# Minibinder design against a LAGLIDADG protein

The target was a homing endonuclease LAGLIDADG domain-containing protein from a marine sediment metagenome.

Target sequence: MVNNDYIRGYFDAHGYIYSTKRPSGALRWRIIFQDQDRSQIGRAHTFLTDEGYHPGIYPRKDKGLLFGPRNVQKIIITRQAELKRFIKEIGTERPEMQERFSQFLIDKGVAVV

Starting binder: DPKENIEDLIDAFQDADGNAEEPMENWASEIRAFTDDDVDYAVAEVRREIGGPAGDRLIAEIRRVRNQ

The predicted pose of the binder on its target:
């Protein structure tokens, strides 16, 4: 059954939080999942959508690779409010990702006590 | 918050490699509720963060969806 505990495990196995820097210098954060198993990533996308998230789903573009982007898909949560919700309600068991979640919250001015 | 939605929309457009179709669907309800001031903010922000023909396309899509 796909639930928050399942998605936490899926994030721990296939997920990542990262930031990019805009020309203004501002950091913009994303939560991404990547998987070759279309059934698994499709179930995650459906669950997140049903829970009120707005994840995008895209093929991964692999410049210069033989297999092309249709072999791997990614889903990306881009709404910063939804990243805050993901951290609170789902979270991660990976210590490195717990630290990056904290960095995101600090960047957004959320008190970390 | 319309300003936060605009910033998130810019990020989604870039994640989609400049294809506006899915980002516009995902933000349609927010865009339809934009005031004239929200659109002015969006135009300025898109030009600042994206610019060029890609930025012009996103601006045109924002105006199109707002007017639906």
């Amino acid at each position: 059954m796909v639930n928050n505990d399942y998605i936490r495990g899926y994030f721990d196995a296939h997920g990542y939080i990262y930031s990019t820097k805009r020309p203004s210098g501002a950091l913009r954060w994303r939560i991404i999942f990547q998987d070759q198993d279309r059934s698994q990533i499709g179930r995650a996308h459906t669950f997140l959508t049903d829970e009120g998230y707005h994840p995008g789903i895209y093929p991964r573009k692999d410049k210069g690779l033989l297999f092309g982007p249709r072999n791997v898909q990614k889903i990306i949560i881009t709404r910063q409010a939804e990243l805050k919700r993901f951290i609170k309600e789902i979270g991660t068991e990976r210590p490195e990702m717990q630290e990056r979640f904290s960095q995101f919250l600090i960047d957004k001015g959320v008190a970390v006590v | 918050d319309p300003k936060e939605n605009i910033e998130d929309l810019i990020d989604a457009f870039q994640d989609a490699d400049g294809n506006a179709e899915e980002p516009m669907e995902n933000w349609a309800s927010e865009i339809r509720a934009f005031t004239d001031d929200d659109v002015d903010y969006a135009v300025a922000e898109v030009r600042r963060e994206i610019g060029g023909p890609a930025g012009d396309r996103l601006i045109a899509e924002i105006r199109r969806v707002r007017n639906q």

All structures and binding effects described here were computed, and none was measured.

## E7V

Binder E7, in helix 1, formed a salt bridge and a backbone hydrogen bond with target R22. By the model, the valine mutant was about as likely to bind as the start, which remained the working design. V7 lay against target R28, while binder E49 replaced E45 as a salt-bridge partner of R22, perhaps offsetting the loss.

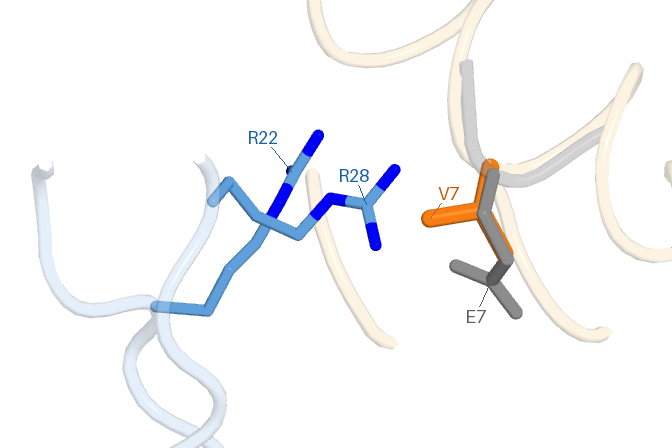
E7V near target R22 and R28, with the old side chain gray, the new one orange and target residues blue. Throughout, dashed lines are the polar contacts of just the one model drawn; the description keeps to bonds found in a majority of the models.

## E49F

In helix 3, binder E49 rested on target R22 and hydrogen-bonded to S24. Phenylalanine lowered the predicted chance of binding and was dropped. The ring touched target R22 and P23, but binder E7 and E45 lost their salt bridges to R22, which probably outweighed the added packing.

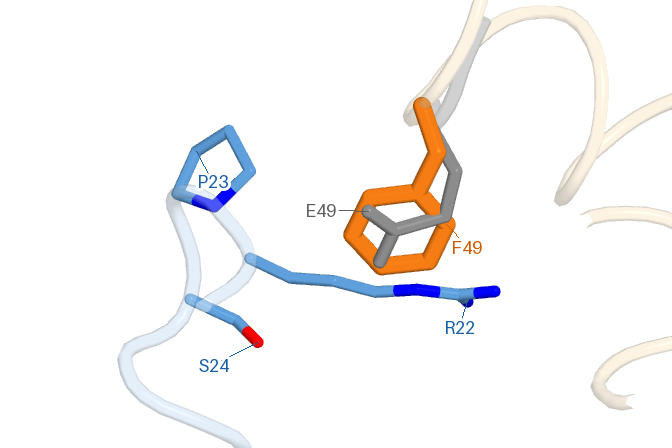
E49F with target R22, P23 and S24.

## D15H

Binder D15, in helix 1, paired with target R30 and touched I76. The model rated the histidine mutant far less likely to bind and could not place it reliably. Losing the negative charge beside the arginine was a plausible cause.

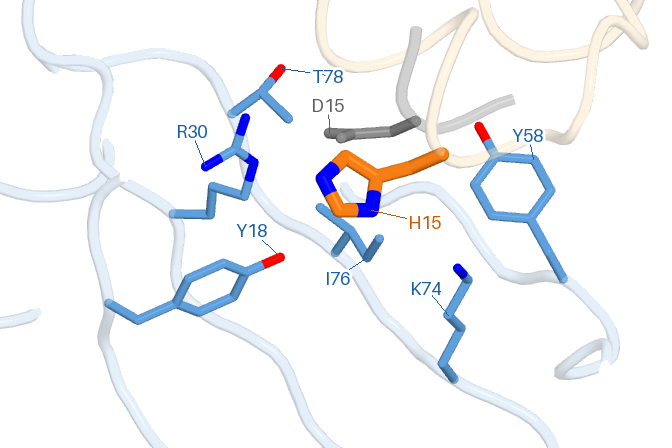
D15H among target R30, Y58, K74 and I76.

## E4R

Near the start of helix 1, binder E4 only grazed target Q80 and A81. With arginine there, binding became much less likely in the model, and no dependable complex emerged. The old contacts did not explain this, though the arginine-rich target may have repelled the new positive charge.

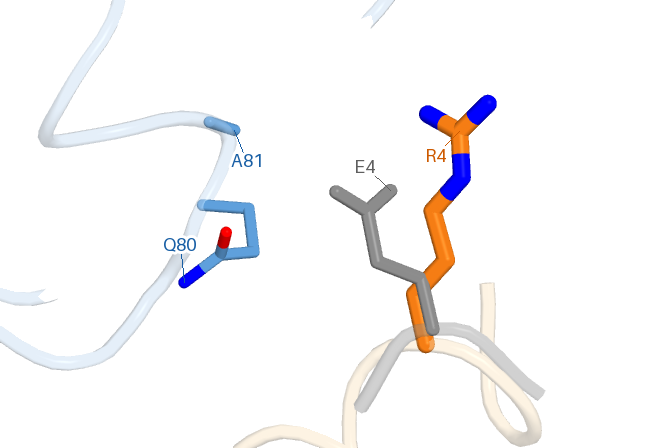
E4R beside target Q80 and A81.

## N26P

Binder N26, in helix 2, made a backbone hydrogen bond with target R79. The proline mutant was predicted to be far less likely to bind, and its placement was uncertain. Proline lacks a backbone NH and may have distorted the helix.

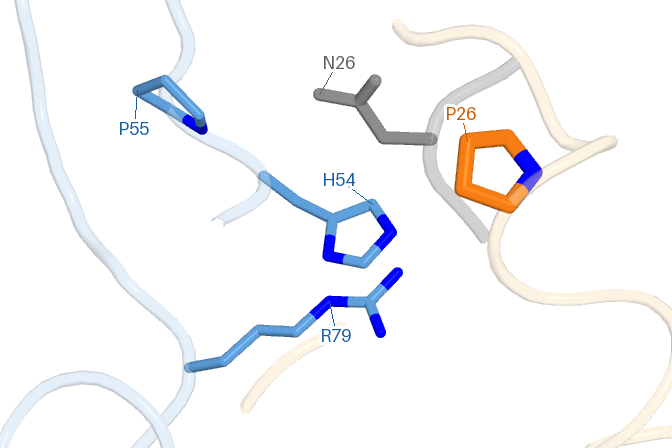
N26P with target H54, P55 and R79.

## D15F

This change put phenylalanine in place of the binder aspartate that paired with target R30 and touched I76. The mutant was less likely to bind, by the model, and was set aside. F15 nestled against target R30, I32, Y58 and I76, but the salt bridge disappeared, as did binder D11's backbone hydrogen bond with R30. Packing seemed only a partial substitute for charge.

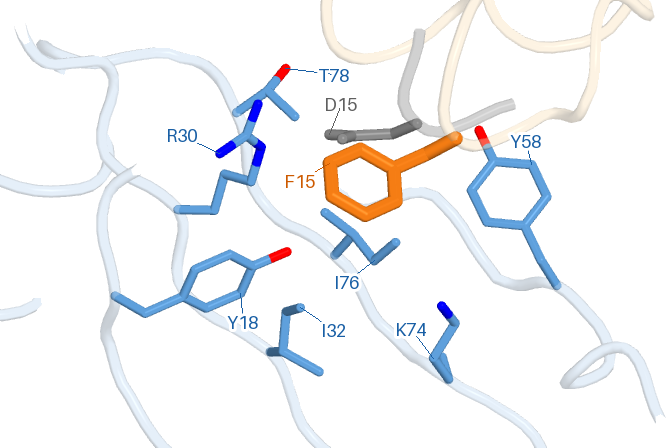
D15F among target R30, I32, Y58 and I76.

## E7N

Binder E7, with its salt bridge and backbone hydrogen bond to target R22, was changed to asparagine. The model judged this mutant more likely to bind, and it became the working design. N7 kept the backbone bond while also hydrogen-bonding to and packing against R22. Given the valine result too, charge seemed dispensable here, and the short amide probably fitted better.

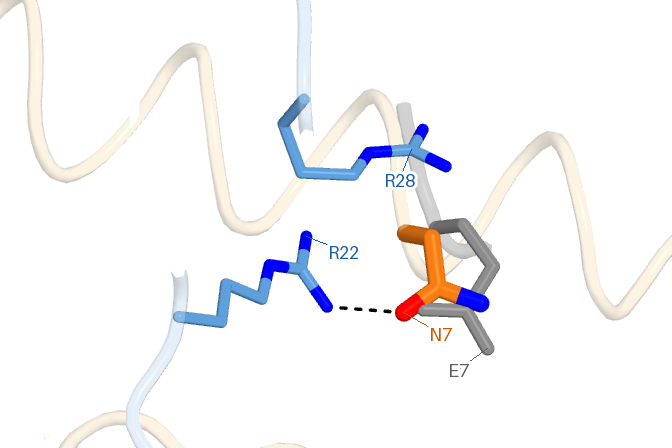
E7N next to target R22 and R28.

## E30R

In helix 2, binder E30 formed a salt bridge with target R79. Reversing its charge left the mutant far less likely to bind than the working design, according to the model. No reliable arrangement was found, probably because one arginine now faced another.

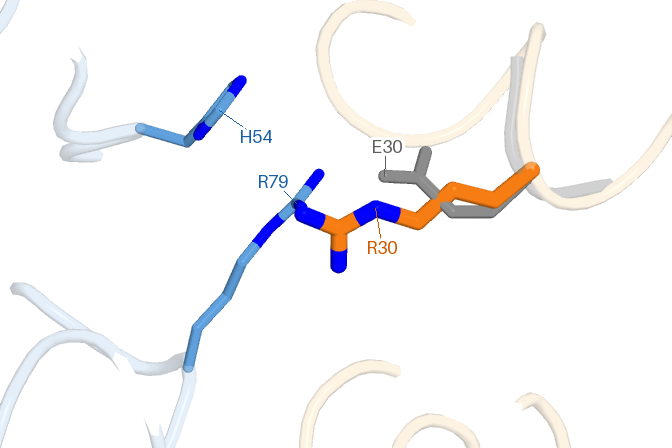
E30R overlaid on the earlier design's pose, with target H54 and R79.

## A16P + E30D

Binder A16, in helix 1, sat against target Y58, and binder E30 paired with target R79. Together the changes sharply reduced the modelled likelihood of binding and left the complex poorly defined. Proline could have disrupted the helix, whereas aspartate kept the charge, but neither change was tested alone.

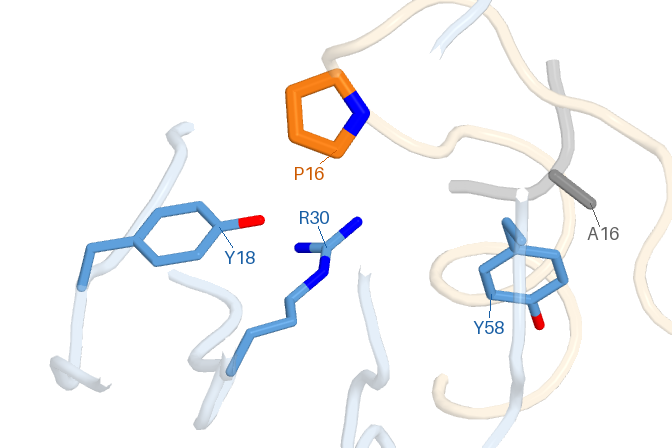
A16P overlaid on the earlier design's pose, with target Y18, R30 and Y58.

## D8E

Binder D8, in helix 1, formed a salt bridge with target R28, touched R79 and hydrogen-bonded to the Q80 backbone. Glutamate made binding more likely, by the model, and joined N7 in the working design. E8 gave up the salt bridge but kept the other contacts and reached target T78, which binder A12 and D15 let go. The longer side chain may have fitted this target loop better, though the contacts showed no clear net gain.

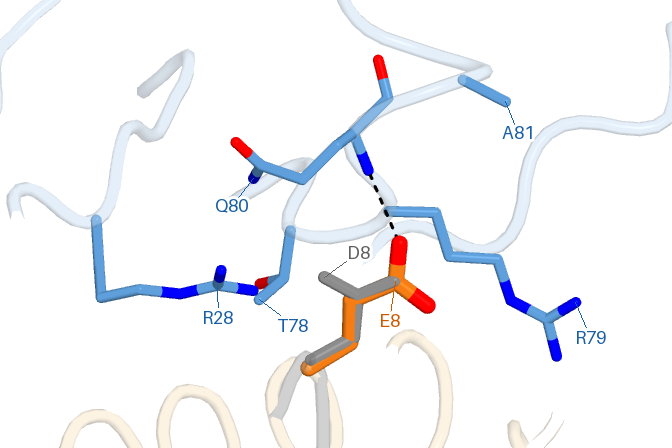
D8E with target R28, T78, R79 and Q80.

## D11M + D17N

Binder D11, in helix 1, formed salt bridges with target R22 and R28 and lay against R30 and T78. Binder D17, in the following loop, paired with target K61. The double mutant came out far less likely to bind in the model, with no trustworthy docking. Both changes removed an acid facing positive charge, so either could have been responsible.

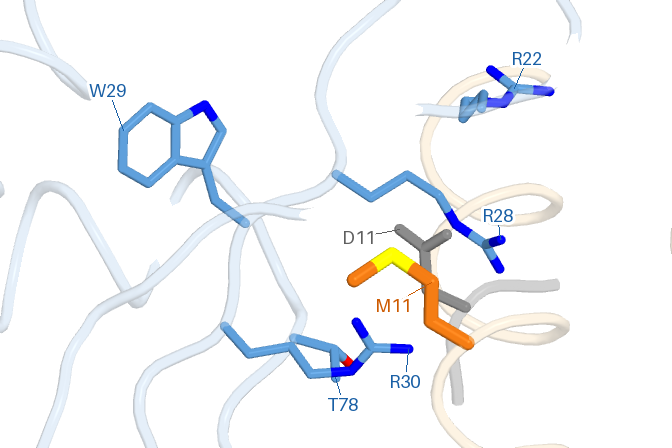
D11M among target R22, R28, R30 and T78.

## A12N

Binder A12, in helix 1, made only glancing contact with target Y58 and T78. Predicted binding was much less likely with asparagine, and the mutant had no well-defined position. Such faint contacts explained little, but the larger polar side chain may have lacked room.

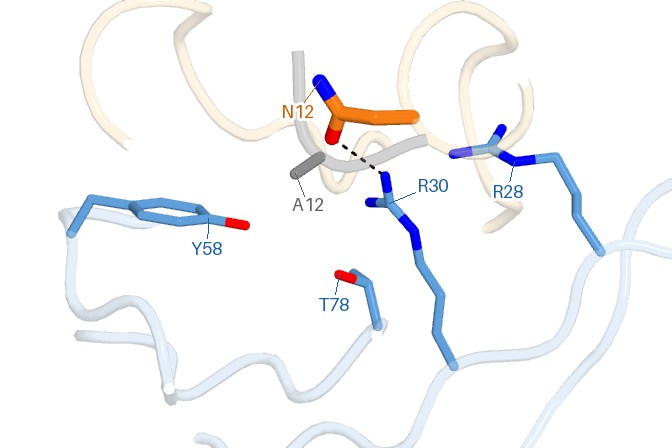
A12N near target R28, R30, Y58 and T78.

## E4Q

In the working design, binder E4 now formed a salt bridge with target R28 and touched Q80. The model found the glutamine mutant far less likely to bind. Q4 hydrogen-bonded to and packed against target Q80 but lost the R28 pairing, and binder I10 came away from target R22. Together with E4R, this suggested that negative charge mattered here.

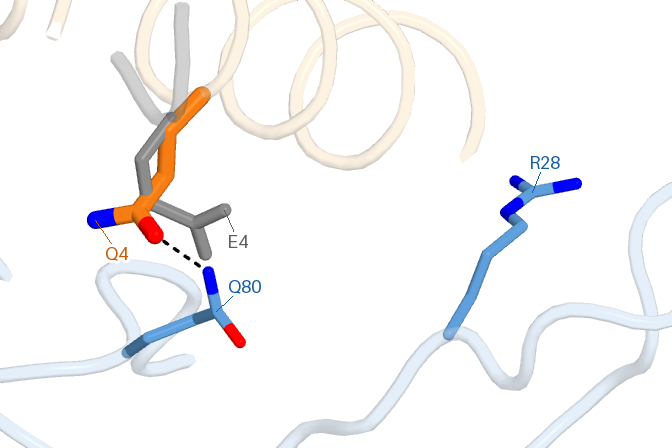
E4Q with target R28 and Q80.

## E22Q + E45M

Binder E22, in helix 2, touched target G56 and Y58 and hydrogen-bonded to the I57 backbone. Binder E45, in helix 3, paired with target R22. This mutant was more likely to bind, by the model, and both changes entered the working design.

Q22 kept the backbone bond and packed against target I57 and Y58, while M45 merely brushed target R22. Binder N26 gained a hydrogen bond to the target's P55 backbone. A neutral amide may have suited this uncharged stretch of strand, but the credit could not be divided.

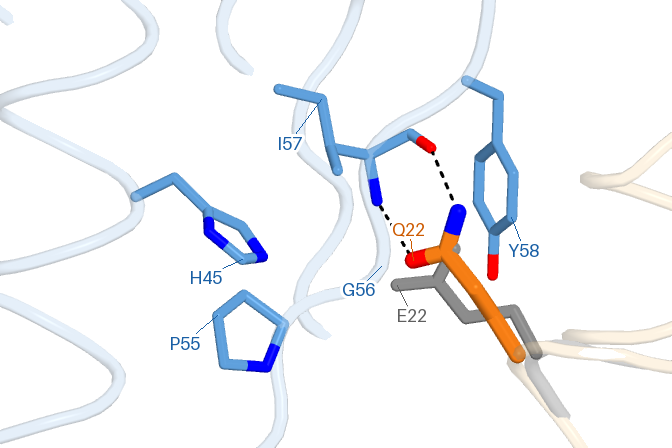
E22Q beside target P55, G56, I57 and Y58.

## E30D + M45E

Binder E30 still paired with target R79, and binder M45 scarcely reached target R22. The predicted likelihood of binding was essentially unchanged, so the working design stood. D30 kept the R79 salt bridge, and E45 restored the one to R22. Unless the effects cancelled, either acid served at position 30 and position 45 mattered little. That would point toward A16P and E22Q as the influential changes in their earlier pairs.

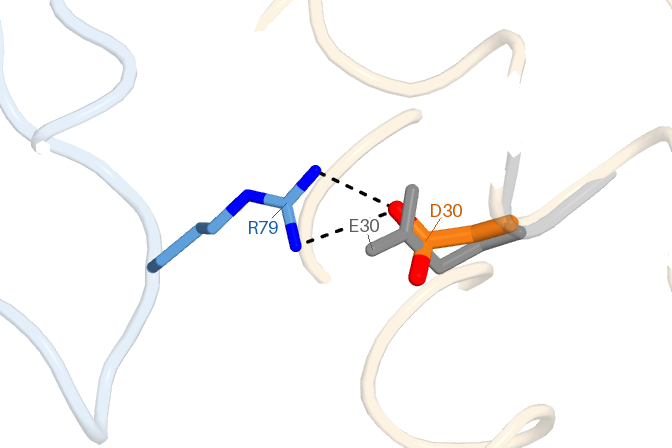
E30D opposite target R79.

## W27Q

Binder W27, in helix 2, lay against target T78 and R79. Glutamine made the mutant far less likely to bind, by the model, which settled on no convincing complex. The broad ring probably supplied packing that a small polar group could not, and may also have supported the binder's fold.

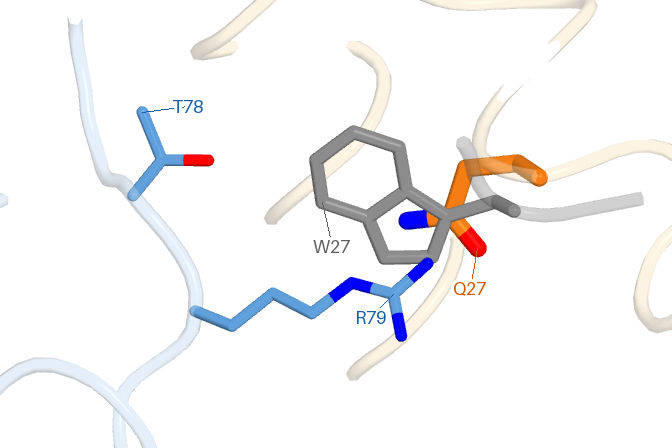
W27Q with target T78 and R79.

## D17L

The binder's loop residue D17 rested against target K61 and formed a salt bridge with it. With leucine, the modelled chance of binding fell steeply and the binder's placement became unreliable. The lysine lost its charged partner, and the loop may also have needed aspartate for its shape.

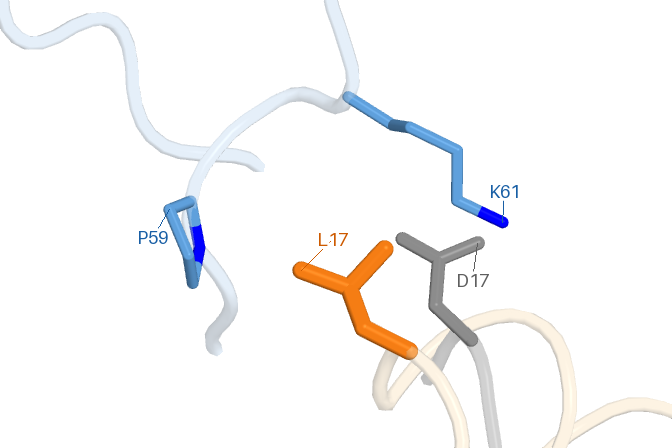
D17L near target P59 and K61.

## D11Y + D17G

Binder D11 formed salt bridges with target R22, R28 and R30, and binder D17 paired with target K61. The model put this mutant far below the working design in likelihood of binding and gave it no credible position. Lost charge pairing was again the likely cause. Since changing D17 alone had been enough for a large drop, D11's share remained unknown.

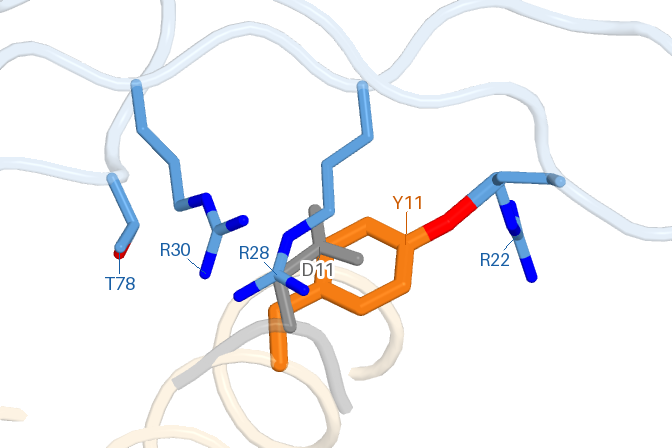
D11Y among target R22, R28, R30 and T78.

## Final design

The best design carried E7N + D8E + E22Q + E45M. By the model, it was far more likely to bind than the start, and its interface was confidently predicted.

Final binder: DPKENINELIDAFQDADGNAEQPMENWASEIRAFTDDDVDYAVAMVRREIGGPAGDRLIAEIRRVRNQ

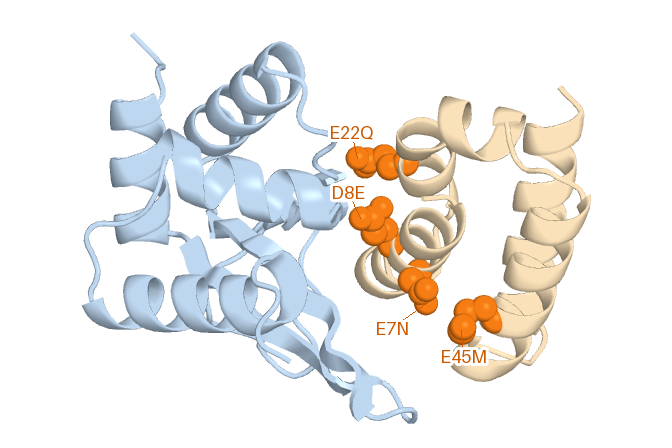
The whole final complex, with the target pale blue, the binder pale orange and side chains that differ from the start as orange spheres.

## What the predictions favored

The predictions favored acids facing the target's basic residues: binder E4 at target R28, D15 at R30, D17 at K61, and E30 (or probably aspartate) at R79. Binder D11 sat among target R22, R28 and R30 and looked central, although it was never changed alone.

Elsewhere, fit appeared to count for more than salt bridges. The model preferred asparagine at binder position 7 against target R22, and glutamate at 8 along the target's T78–Q80 loop. Glutamine at binder position 22, against target I57 and Y58, was favored in combination with M45. Binder position 27 did best with its large aromatic ring, and position 12 with its small alanine.

The predictions argued against removing or reversing the charges at binder positions 4, 15, 17 and 30, trading the acids at 15 or 49 for phenylalanine, and placing proline in the interface helices at 26 or, less certainly, 16.